# Mutating a nanobody against a Deinococcus phospholipase

The target is a phospholipase from Deinococcus.

Target sequence: MNLKMILPAALLTLTLAACSSTQVPGADIQSGISAEDQALLQELEANQPEVAQSFREALKQSAEADGQIAIEPQNALMVSIALGSMSNYNSYYSRRGSYPQFNWGRDGCSAPGWVSTIFGDANSRFRNACNQHDFGYRNYRKFGMANEWNRLKIDSKFYSNMLSICSSNYAWYNPLRYACNKSAEAYHAAVRAAGWYHYY

Starting nanobody, numbered sequentially along the chain: QVQLVESGGGLVQSGDSLRLSCTASGRTFGVVSMGWYRQAPGKRRELVADIMRGGFTIYADSVKGRFTISRDNTKDTVYLQMNSLKPEDTAVYYCNAWDFREKEDYWGKGTQVTVSS

In silico complex, binder last:
């Protein structure tokens, strides 16, 4: 009577979940918005709508300016590492000897001294986000993609990553989450105000 | 090599207002954060308020709603408007600037604020 409901063809249609995981990210750009940018926008819209609005504006400008550059296979891979998940960045970093075309330099985190008075150990807590942010800055420059719209994307991913670190470490009722989030705002504000000094 | 000059301190009555100013000079290009700390006798220096070039602000809980920090980036000047002053606000107020490139803090000489009952 209800064959479709118990064993839907959906079980077999899930096999189209495809080996596409080996595909170079960003190569799927149809409208000039990469898969990584779409995912980051969705994350920001769900969690940080005010940042999402700024990011949408930057995506519109960047897609028009960078579309041709972003579809090159090396550029698409670089973008997927810089704007993808922190765990994706970590995976490529562990294999960096196989990717000598990228700049893997790291400078770590820095913030004004007052950050430690509200959230101690902030540099250590945010190191993973800082390392990926360093990769984005260094490689967008190396690949000739440095402009203010791309810097906004890199800085927005940095902010989103830091907020994710805070939520992963502290429950919503823990006052340390508020302190963590405020310190993330300070790091983000610092790179927005002065990050161009290092980016270009 | 950033020099900070504070002004606007003084003696006032409880409930009064004061406005502090601090102007940065020298190699100010990398200065992203400017703010105010205070130190009362026998106490540690504590953050009062901070403002970044992009407008981000933070306040100590004890001054929220009474103090307002603002910044004029064209003059490299930060202001602290202090309203509804209390005797507990009595301290030496120090201007601070943080350079993002050099990763260094710079300090003014301080200005005394005294609030009498």
């Amino acid at each position: 009577m209800n064959l479709k409901m118990i064993l839907p063809a959906a079980l077999l249609t899930l096999t189209l979940a495809a080996c596409s995981s080996t595909q170079v990210p960003g190569a799927d750009i149809q409208s000039g918005i990469s898969a990584e940018d779409q995912a980051l926008l969705q994350e920001l819209e769900a969690n940080q709508p005010e940042v999402a609005q700024s990011f949408r504006e930057a995506l519109k400008q960047s897609a028009e300016a960078d579309g041709q550059i972003a579809i090159e296979p090396q550029n698409a891979l670089m973008v997927s590492i810089a704007l993808g998940s922190m765990s994706n960045y970590n995976s490529y970093y562990s294999r960096r000897g196989s990717y000598p075309q990228f700049n893997w330099g790291r400078d770590g985190c820095s913030a004004p001294g007052w950050v430690s008075t509200i959230f101690g150990d902030a540099n250590s807590r945010f190191r993973n986000a800082c390392n990926q942010h360093d990769f984005g800055y260094r490689n967008y420059r190396k690949f000739g993609m440095a402009n203010e719209w791309n810097r906004l994307k890199i800085d927005s991913k940095f902010y989103s990553n830091m907020l994710s670190i805070c939520s992963s470490n502290y429950a919503w009722y823990n006052p340390l989450r508020y302190a963590c989030n405020k310190s993330a705002e300070a790091y983000h504000a610092a790179v927005r105000a002065a990050g161009w000094y290092h980016y270009y | 090599q950033v020099q900070l000059v504070e002004s606007g301190g003084g003696l006032v009555q409880s409930g009064d207002s004061l406005r502090l100013s601090c102007t940065a000079s020298g190699r100010t290009f990398g200065v992203v954060s400017m703010g105010w700390y205070r130190q009362a006798p026998g106490k540690r220096r504590e953050l009062v308020a901070d403002i970044m070039r992009g407008g981000f602000t933070i306040y100590a809980d004890s001054v929220k709603g009474r103090f307002t920090i603002s910044r004029d980036n064209t003059k490299d000047t930060v202001y602290l408007q202090m309203n509804s002053l209390k005797p507990e606000d009595t301290a030496v107020y120090y201007c601070n600037a943080w350079d993002f490139r050099e990763k260094e803090d710079y300090w003014g000489k301080g200005t005394q604020v005294t609030v009498s009952s």

All structures and binding effects here were predicted by computation, and none is an experimental finding.

## Step 1: V32I, D50H, K103Q

In the binder, Val32 (CDR1) lay against target Ala194, Asp50 (CDR2) packed and hydrogen-bonded with target Trp114, and Lys103 (CDR3) touched target Ser110. With all three mutated, predicted affinity increased, making this the running best.

Ile32 reached target Ala190 and Ala193, His50 kept both interactions with Trp114, and Gln103 hydrogen-bonded to Ser110. Binder Ser33 also gained a hydrogen bond to Trp114. Better coverage of the alanine-rich helix and the added bonds may each have helped.

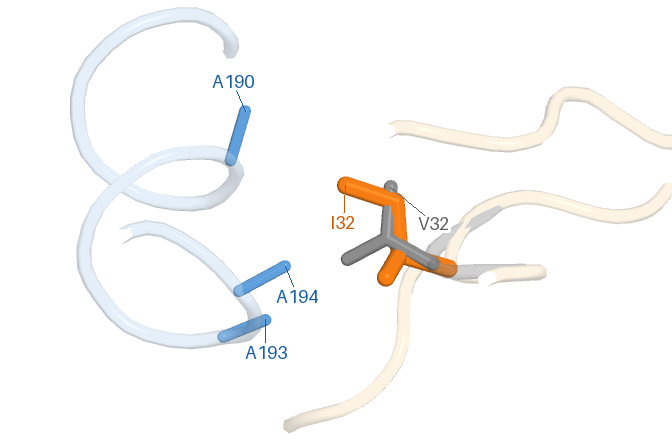
V32I near target Ala190, Ala193 and Ala194, with the old side chain gray, the new one orange and target residues blue. The close-ups each come from a single predicted structure, whose polar contacts are dashed; some don't hold up in repeat predictions, and the text doesn't count them.

## Step 2: R53S, F56L, I58V

Three CDR2 side chains were shortened. Arg53 had rested on target Ala193, Phe56 on Trp114, Lys182, Glu185 and Ala186, and Ile58 on Trp114 and Ile118. The variant came out ahead in the prediction and was carried forward.

Ser53 only grazed Ala193, Leu56 kept Glu185 and Ala186, and Val58 kept Trp114. The backbone of binder Thr57 gained a hydrogen bond to target Lys182, suggesting that less bulk let CDR2 settle against the helix.

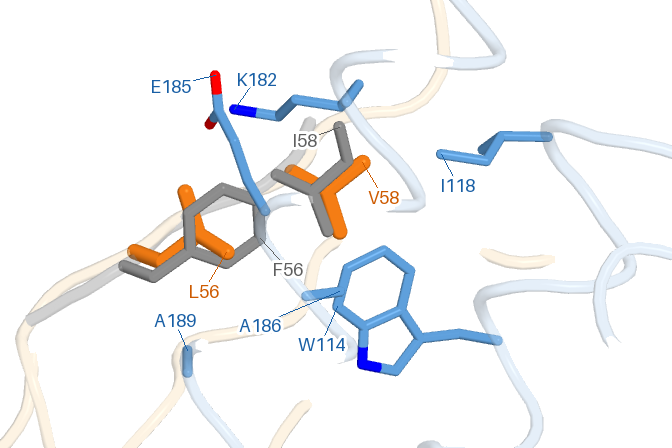
F56L and I58V beside target Trp114, Ile118, Lys182, Glu185 and Ala186.

## Step 3: M52F, V58I

Binder Met52 nestled among target Pro112, Trp114, Ala186, Ala189 and Ala190, while Val58 touched Trp114. Predicted affinity decreased sharply, and the running best stood.

No reliable binding pose emerged. Since Ile58 had been accommodated earlier, the likelier cause was a rigid phenyl ring in a space fitted by flexible methionine.

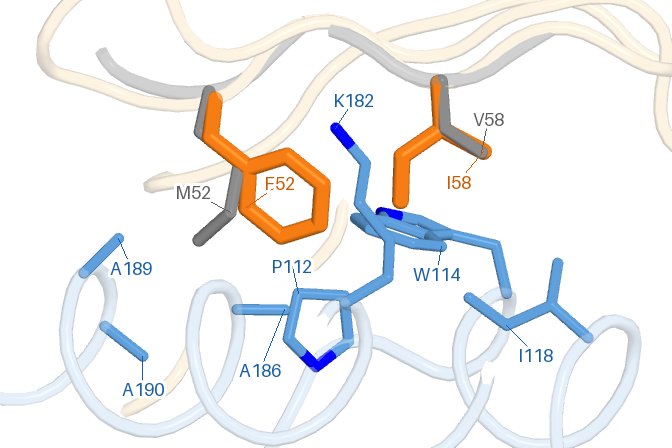
M52F and V58I laid onto the earlier design's pose, near target Pro112, Trp114, Ala186 and Ala190.

## Step 4: S53P, D105R

Binder Ser53 and Asp105 (CDR3) made only glancing contact, with target Ala193 and Gly113 respectively. The pair came out far behind in the prediction and was dropped.

The model could not place the binder with confidence. Such faint contacts do not explain the loss, though proline could have distorted CDR2, or the charge reversal could have disturbed CDR3.

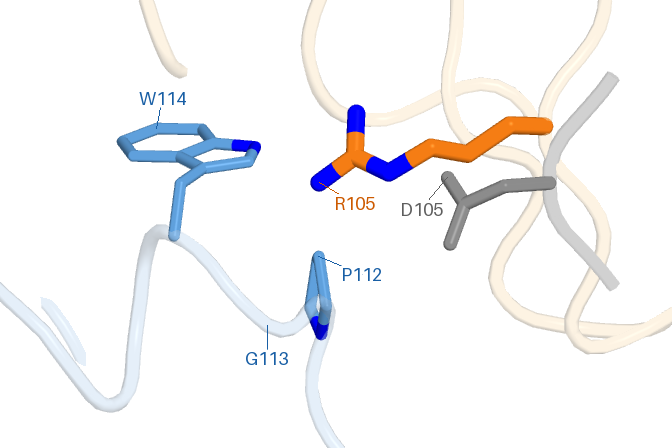
D105R near target Pro112, Gly113 and Trp114.

## Step 5: H50L, V58L, D105S

Binder His50 and Val58 both packed against target Trp114, and Asp105 brushed Gly113. A large decrease in predicted affinity left the running best unchanged.

The pose became uncertain. Leucine is hydrophobic, but two of them may have fitted the indole less well than a flat imidazole and a compact valine. The serine could also have contributed.

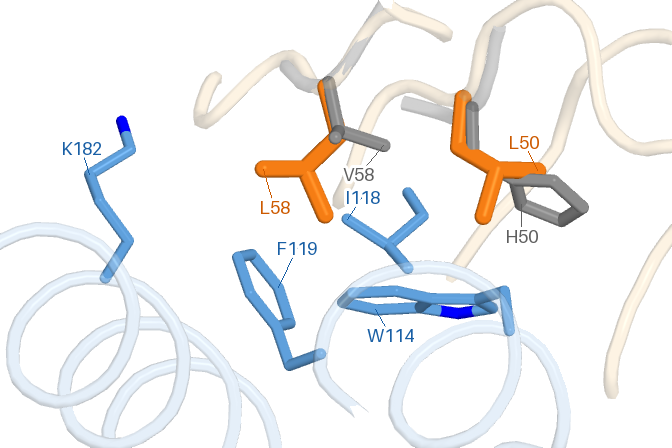
H50L and V58L around target Trp114, Ile118 and Lys182.

## Step 6: W98M, Q103W

In CDR3, Trp98 covered the target loop at Ser110, Ala111 and Pro112, and Gln103 hydrogen-bonded to Ser110. This variant fell far behind in the prediction and was set aside.

It had no dependable pose. Methionine lacks the broad ring face that suits proline, and tryptophan at 103 replaced a slim polar partner with bulk. Either could have loosened the hold on the loop.

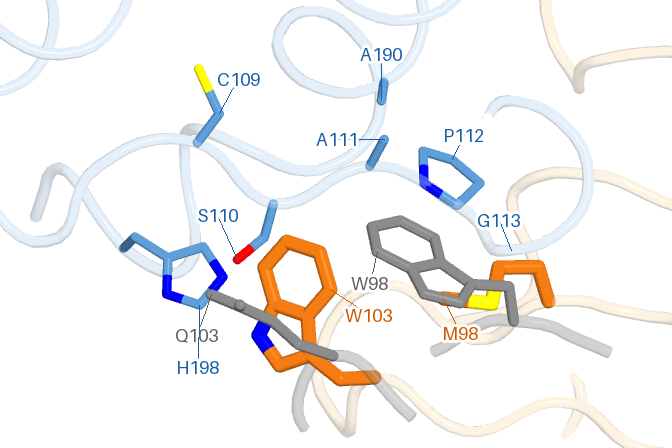
W98M and Q103W along target Ser110, Ala111 and Pro112.

## Step 7: S33D, V58F, R101N

Binder Ser33 touched target Pro112 and hydrogen-bonded to Trp114. Val58 also met Trp114, and Arg101 (CDR3) lay on target Tyr197. Predicted affinity decreased steeply, so none of the mutations was kept.

The binder's placement was unresolved. Burying a charge beside Pro112, crowding Trp114 and shortening the reach to Tyr197 were all plausible costs.

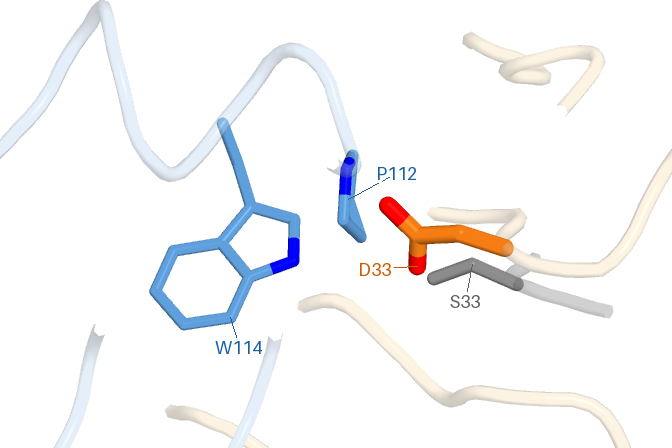
S33D beside target Pro112 and Trp114.

## Step 8: S33G, M52R

Binder Ser33 and Met52 shared target Pro112 and Trp114, with Met52 extending to the helix alanines. The prediction put the variant far behind the running best, which was retained.

No convincing complex formed in the model. Glycine removed a hydrogen-bonding hydroxyl, while arginine probably brought charge into a largely nonpolar hollow.

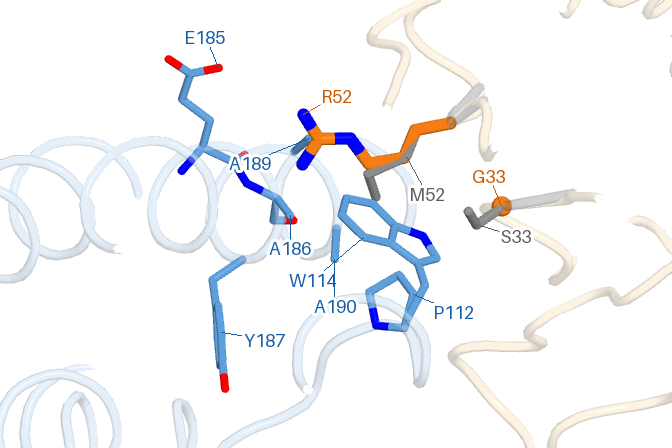
S33G and M52R laid onto the earlier design's pose, near target Pro112, Trp114, Ala186 and Ala189.

## Step 9: I32L, S33G, H50Y

Binder Ile32 spanned target Ala190, Ala193 and Ala194, Ser33 met Pro112 and Trp114, and His50 packed on Trp114. Together these mutations greatly decreased predicted affinity and were discarded.

Again the pose was unreliable. The loss of the Ser33 hydroxyl was common to this step and the previous one, but altered branching at 32 or a larger ring at 50 could also have been responsible.

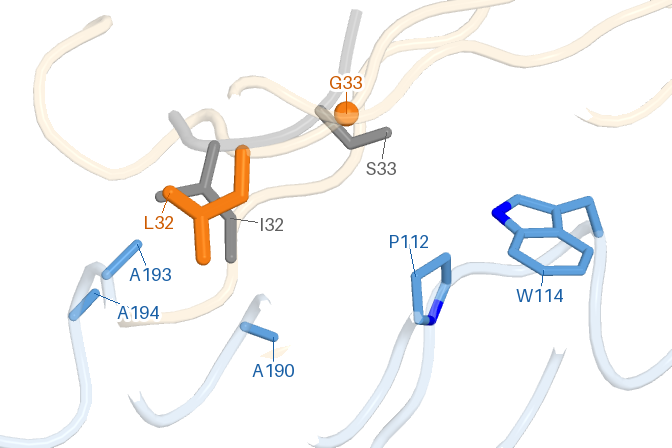
I32L and S33G near target Pro112, Trp114, Ala190, Ala193 and Ala194.

## Step 10: H50D, W98Y, Q103K

Binder His50 lay against target Trp114, Trp98 covered Ser110 through Pro112, and Gln103 bonded to Ser110. The variant came out behind in the prediction and was not adopted.

Asp50 hydrogen-bonded to Trp114, and Tyr98 to the Ala111 backbone. Binder Tyr37 and Asp105 also gained bonds to the target backbone. However, Tyr98 missed Ser110, Lys103 merely packed on it, and binder Met52 lost Pro112. The new bonds apparently did not compensate for poorer coverage of the loop or the return of charged side chains.

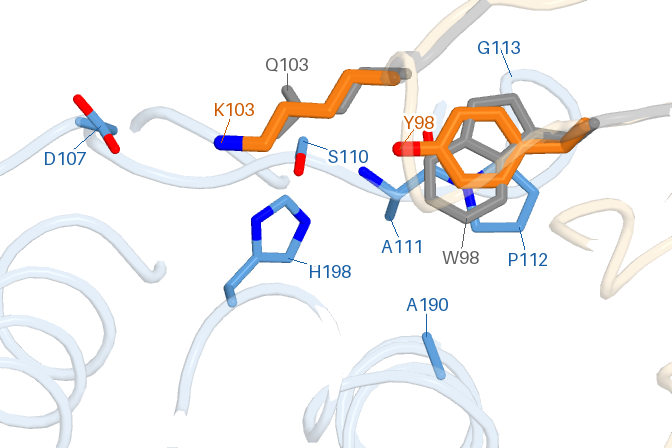
W98Y and Q103K beside target Ser110, Ala111 and Pro112.

## Step 11: V58I, R101I

Binder Val58 touched target Trp114, and Arg101 rested on target Tyr197. Predicted affinity increased, and the variant became the running best.

Ile58 added contact with target Lys182, while Ile101 stayed on Tyr197. An aliphatic side chain may pack against that ring without the cost of stripping water from arginine, though the two mutations were not separated.

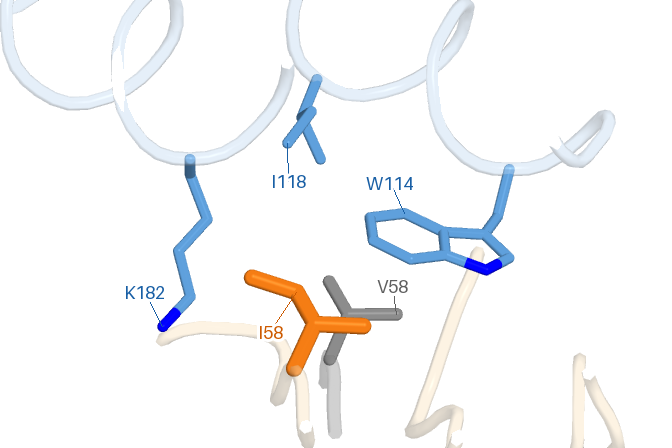
V58I among target Trp114, Ile118 and Lys182.

## Step 12: G54R, I58V

Binder Gly54 (CDR2) had no lasting target contact, while Ile58 touched Trp114 and Lys182. This pair came out ahead in the prediction and took over as the running best.

Arg54 packed on target Arg192 and Ala193, and Val58 preserved both of isoleucine's contacts. The gain therefore probably came from extending the interface along the helix, through packing, since two arginines offer no charge complementarity.

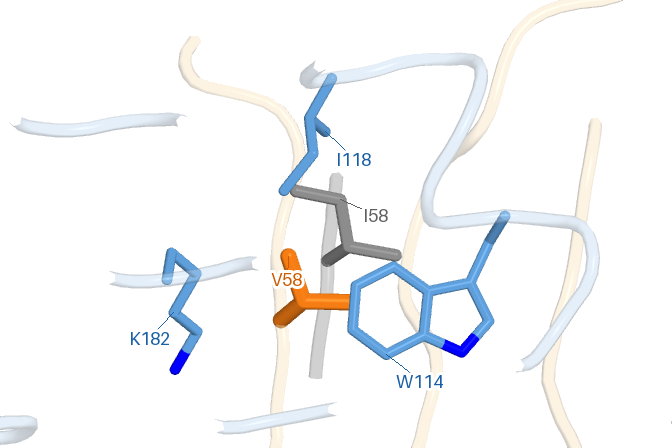
I58V next to target Trp114, Ile118 and Lys182.

## Step 13: M52F, T57Y

Binder Met52 filled the space between target Pro112, Trp114 and the helix alanines, and Thr57 bonded through its backbone to Lys182. Predicted affinity decreased heavily, and both mutations were rejected.

No trustworthy pose was found. Tyrosine could in principle keep a backbone bond, so suspicion fell again on Phe52, although it was never tested alone.

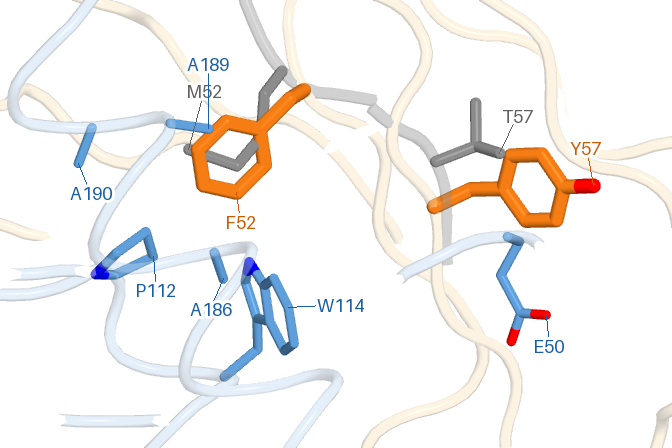
M52F and T57Y with target Pro112, Trp114, Ala186, Ala189 and Ala190.

## Step 14: S53G, D105P

Binder Ser53 just reached target Ala193, and Asp105 just reached Gly113. The variant ended far behind in the prediction, leaving the running best in place.

Its pose could not be established, and the contacts offer no explanation. Glycine loosens a backbone and proline restricts it, so loop shape may have suffered.

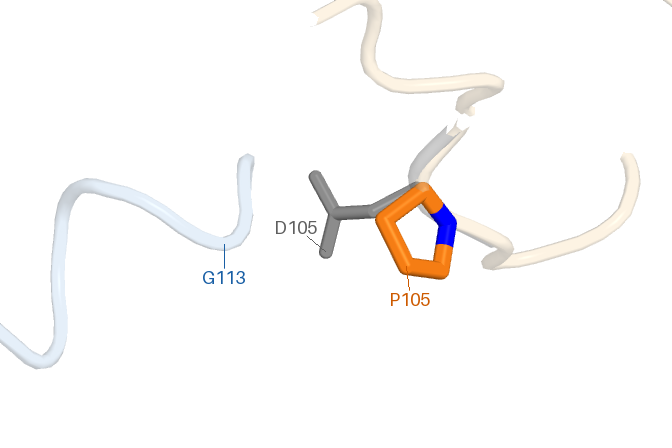
D105P laid onto the earlier design's pose, beside target Gly113.

## Step 15: H50D, L56F

Binder His50 packed on target Trp114, and Leu56 on Trp114 and Glu185. Restoring their starting residues caused a large decrease in predicted affinity, and the variant was dropped.

Asp50 hydrogen-bonded to Trp114, and Phe56 added target Lys182 and Ala186. Yet binder Thr57 lost its backbone bond to Lys182, and Val58 lost its packing there. The ring may have displaced its neighbors from the lysine, with Asp50 possibly adding a desolvation cost.

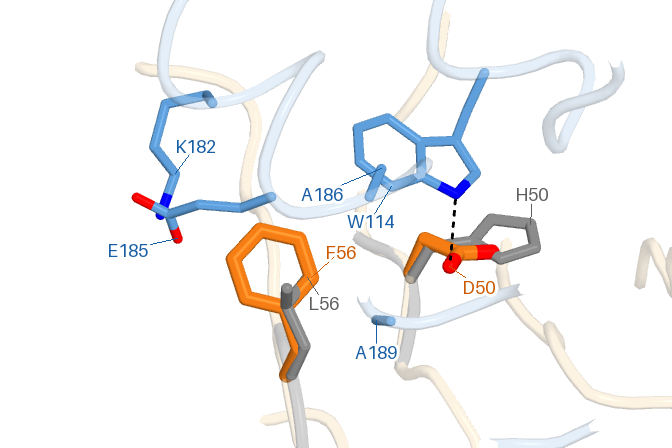
H50D and L56F near target Trp114, Lys182, Glu185 and Ala186.

## Step 16: H50D, L56F, I101R

The same reversions of His50 and Leu56, beside target Trp114, were combined with one at binder Ile101, which lay on target Tyr197. This variant came out far behind the running best in the prediction and was not kept.

Arg101 packed and hydrogen-bonded with Tyr197, but Thr57 and Val58 again lost target Lys182, and binder Tyr37 left Trp114. The extra bond apparently could not offset the changes around CDR2.

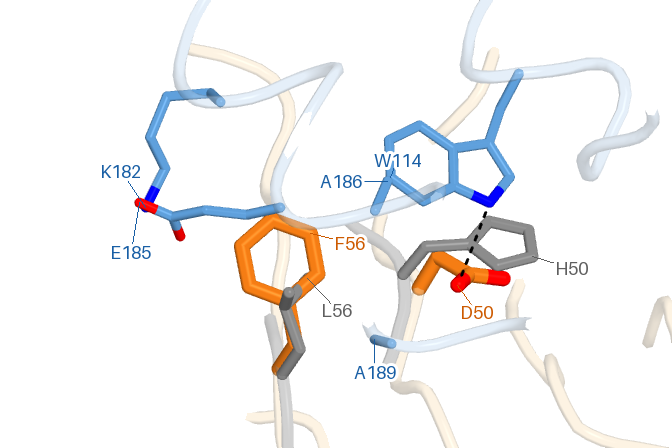
H50D and L56F with target Trp114, Lys182, Glu185 and Ala189.

## What the target wants from a binder

The best design came from step 12 and carried V32I, D50H, R53S, G54R, F56L, I58V, R101I and K103Q. It came out far ahead of the start in the prediction, with a confidently modelled interface.

Final sequence: QVQLVESGGGLVQSGDSLRLSCTASGRTFGVISMGWYRQAPGKRRELVAHIMSRGLTVYADSVKGRFTISRDNTKDTVYLQMNSLKPEDTAVYYCNAWDFIEQEDYWGKGTQVTVSS

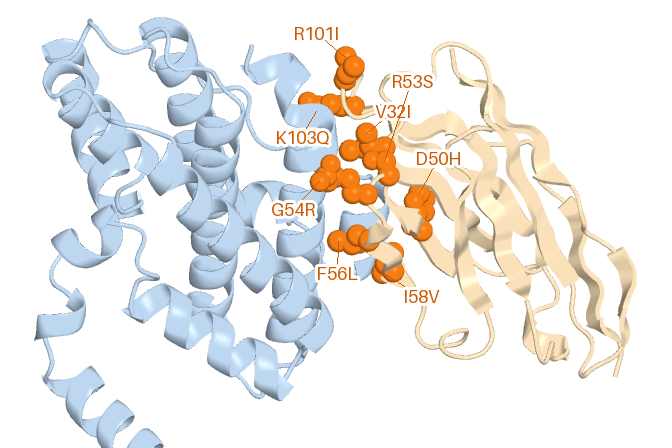
The whole final complex, with the target pale blue, the binder pale orange and side chains that differ from the start as orange spheres.

The predictions favored surrounding target Trp114 with a small hydrogen-bonding serine at binder position 33, histidine at 50 and flexible, nonpolar methionine at 52, supported by framework Tyr37 and Leu47. Leucine at 56 and valine or isoleucine at 58 left room for the binder's Thr57 backbone to bond to target Lys182.

Along the target's helical face from Ala190 to His198, they favored hydrophobic packing by binder Ile32, Phe100 and Ile101, with the long Arg54 reaching target Arg192 and Ala193. On the target's Ser110 to Pro112 loop, they favored a broad aromatic, Trp98, and a neutral hydrogen-bonding partner, Gln103.

Because mutations came in groups, the cautions are inferences. The predictions argued against phenylalanine or arginine at binder position 52, aromatic bulk at 56 and 58, aspartate at 50, and replacing Ser33 or Asp105. Proline and glycine at 53 also appeared only in variants that fell far behind. Extra hydrogen bonds were not enough when existing contacts were lost.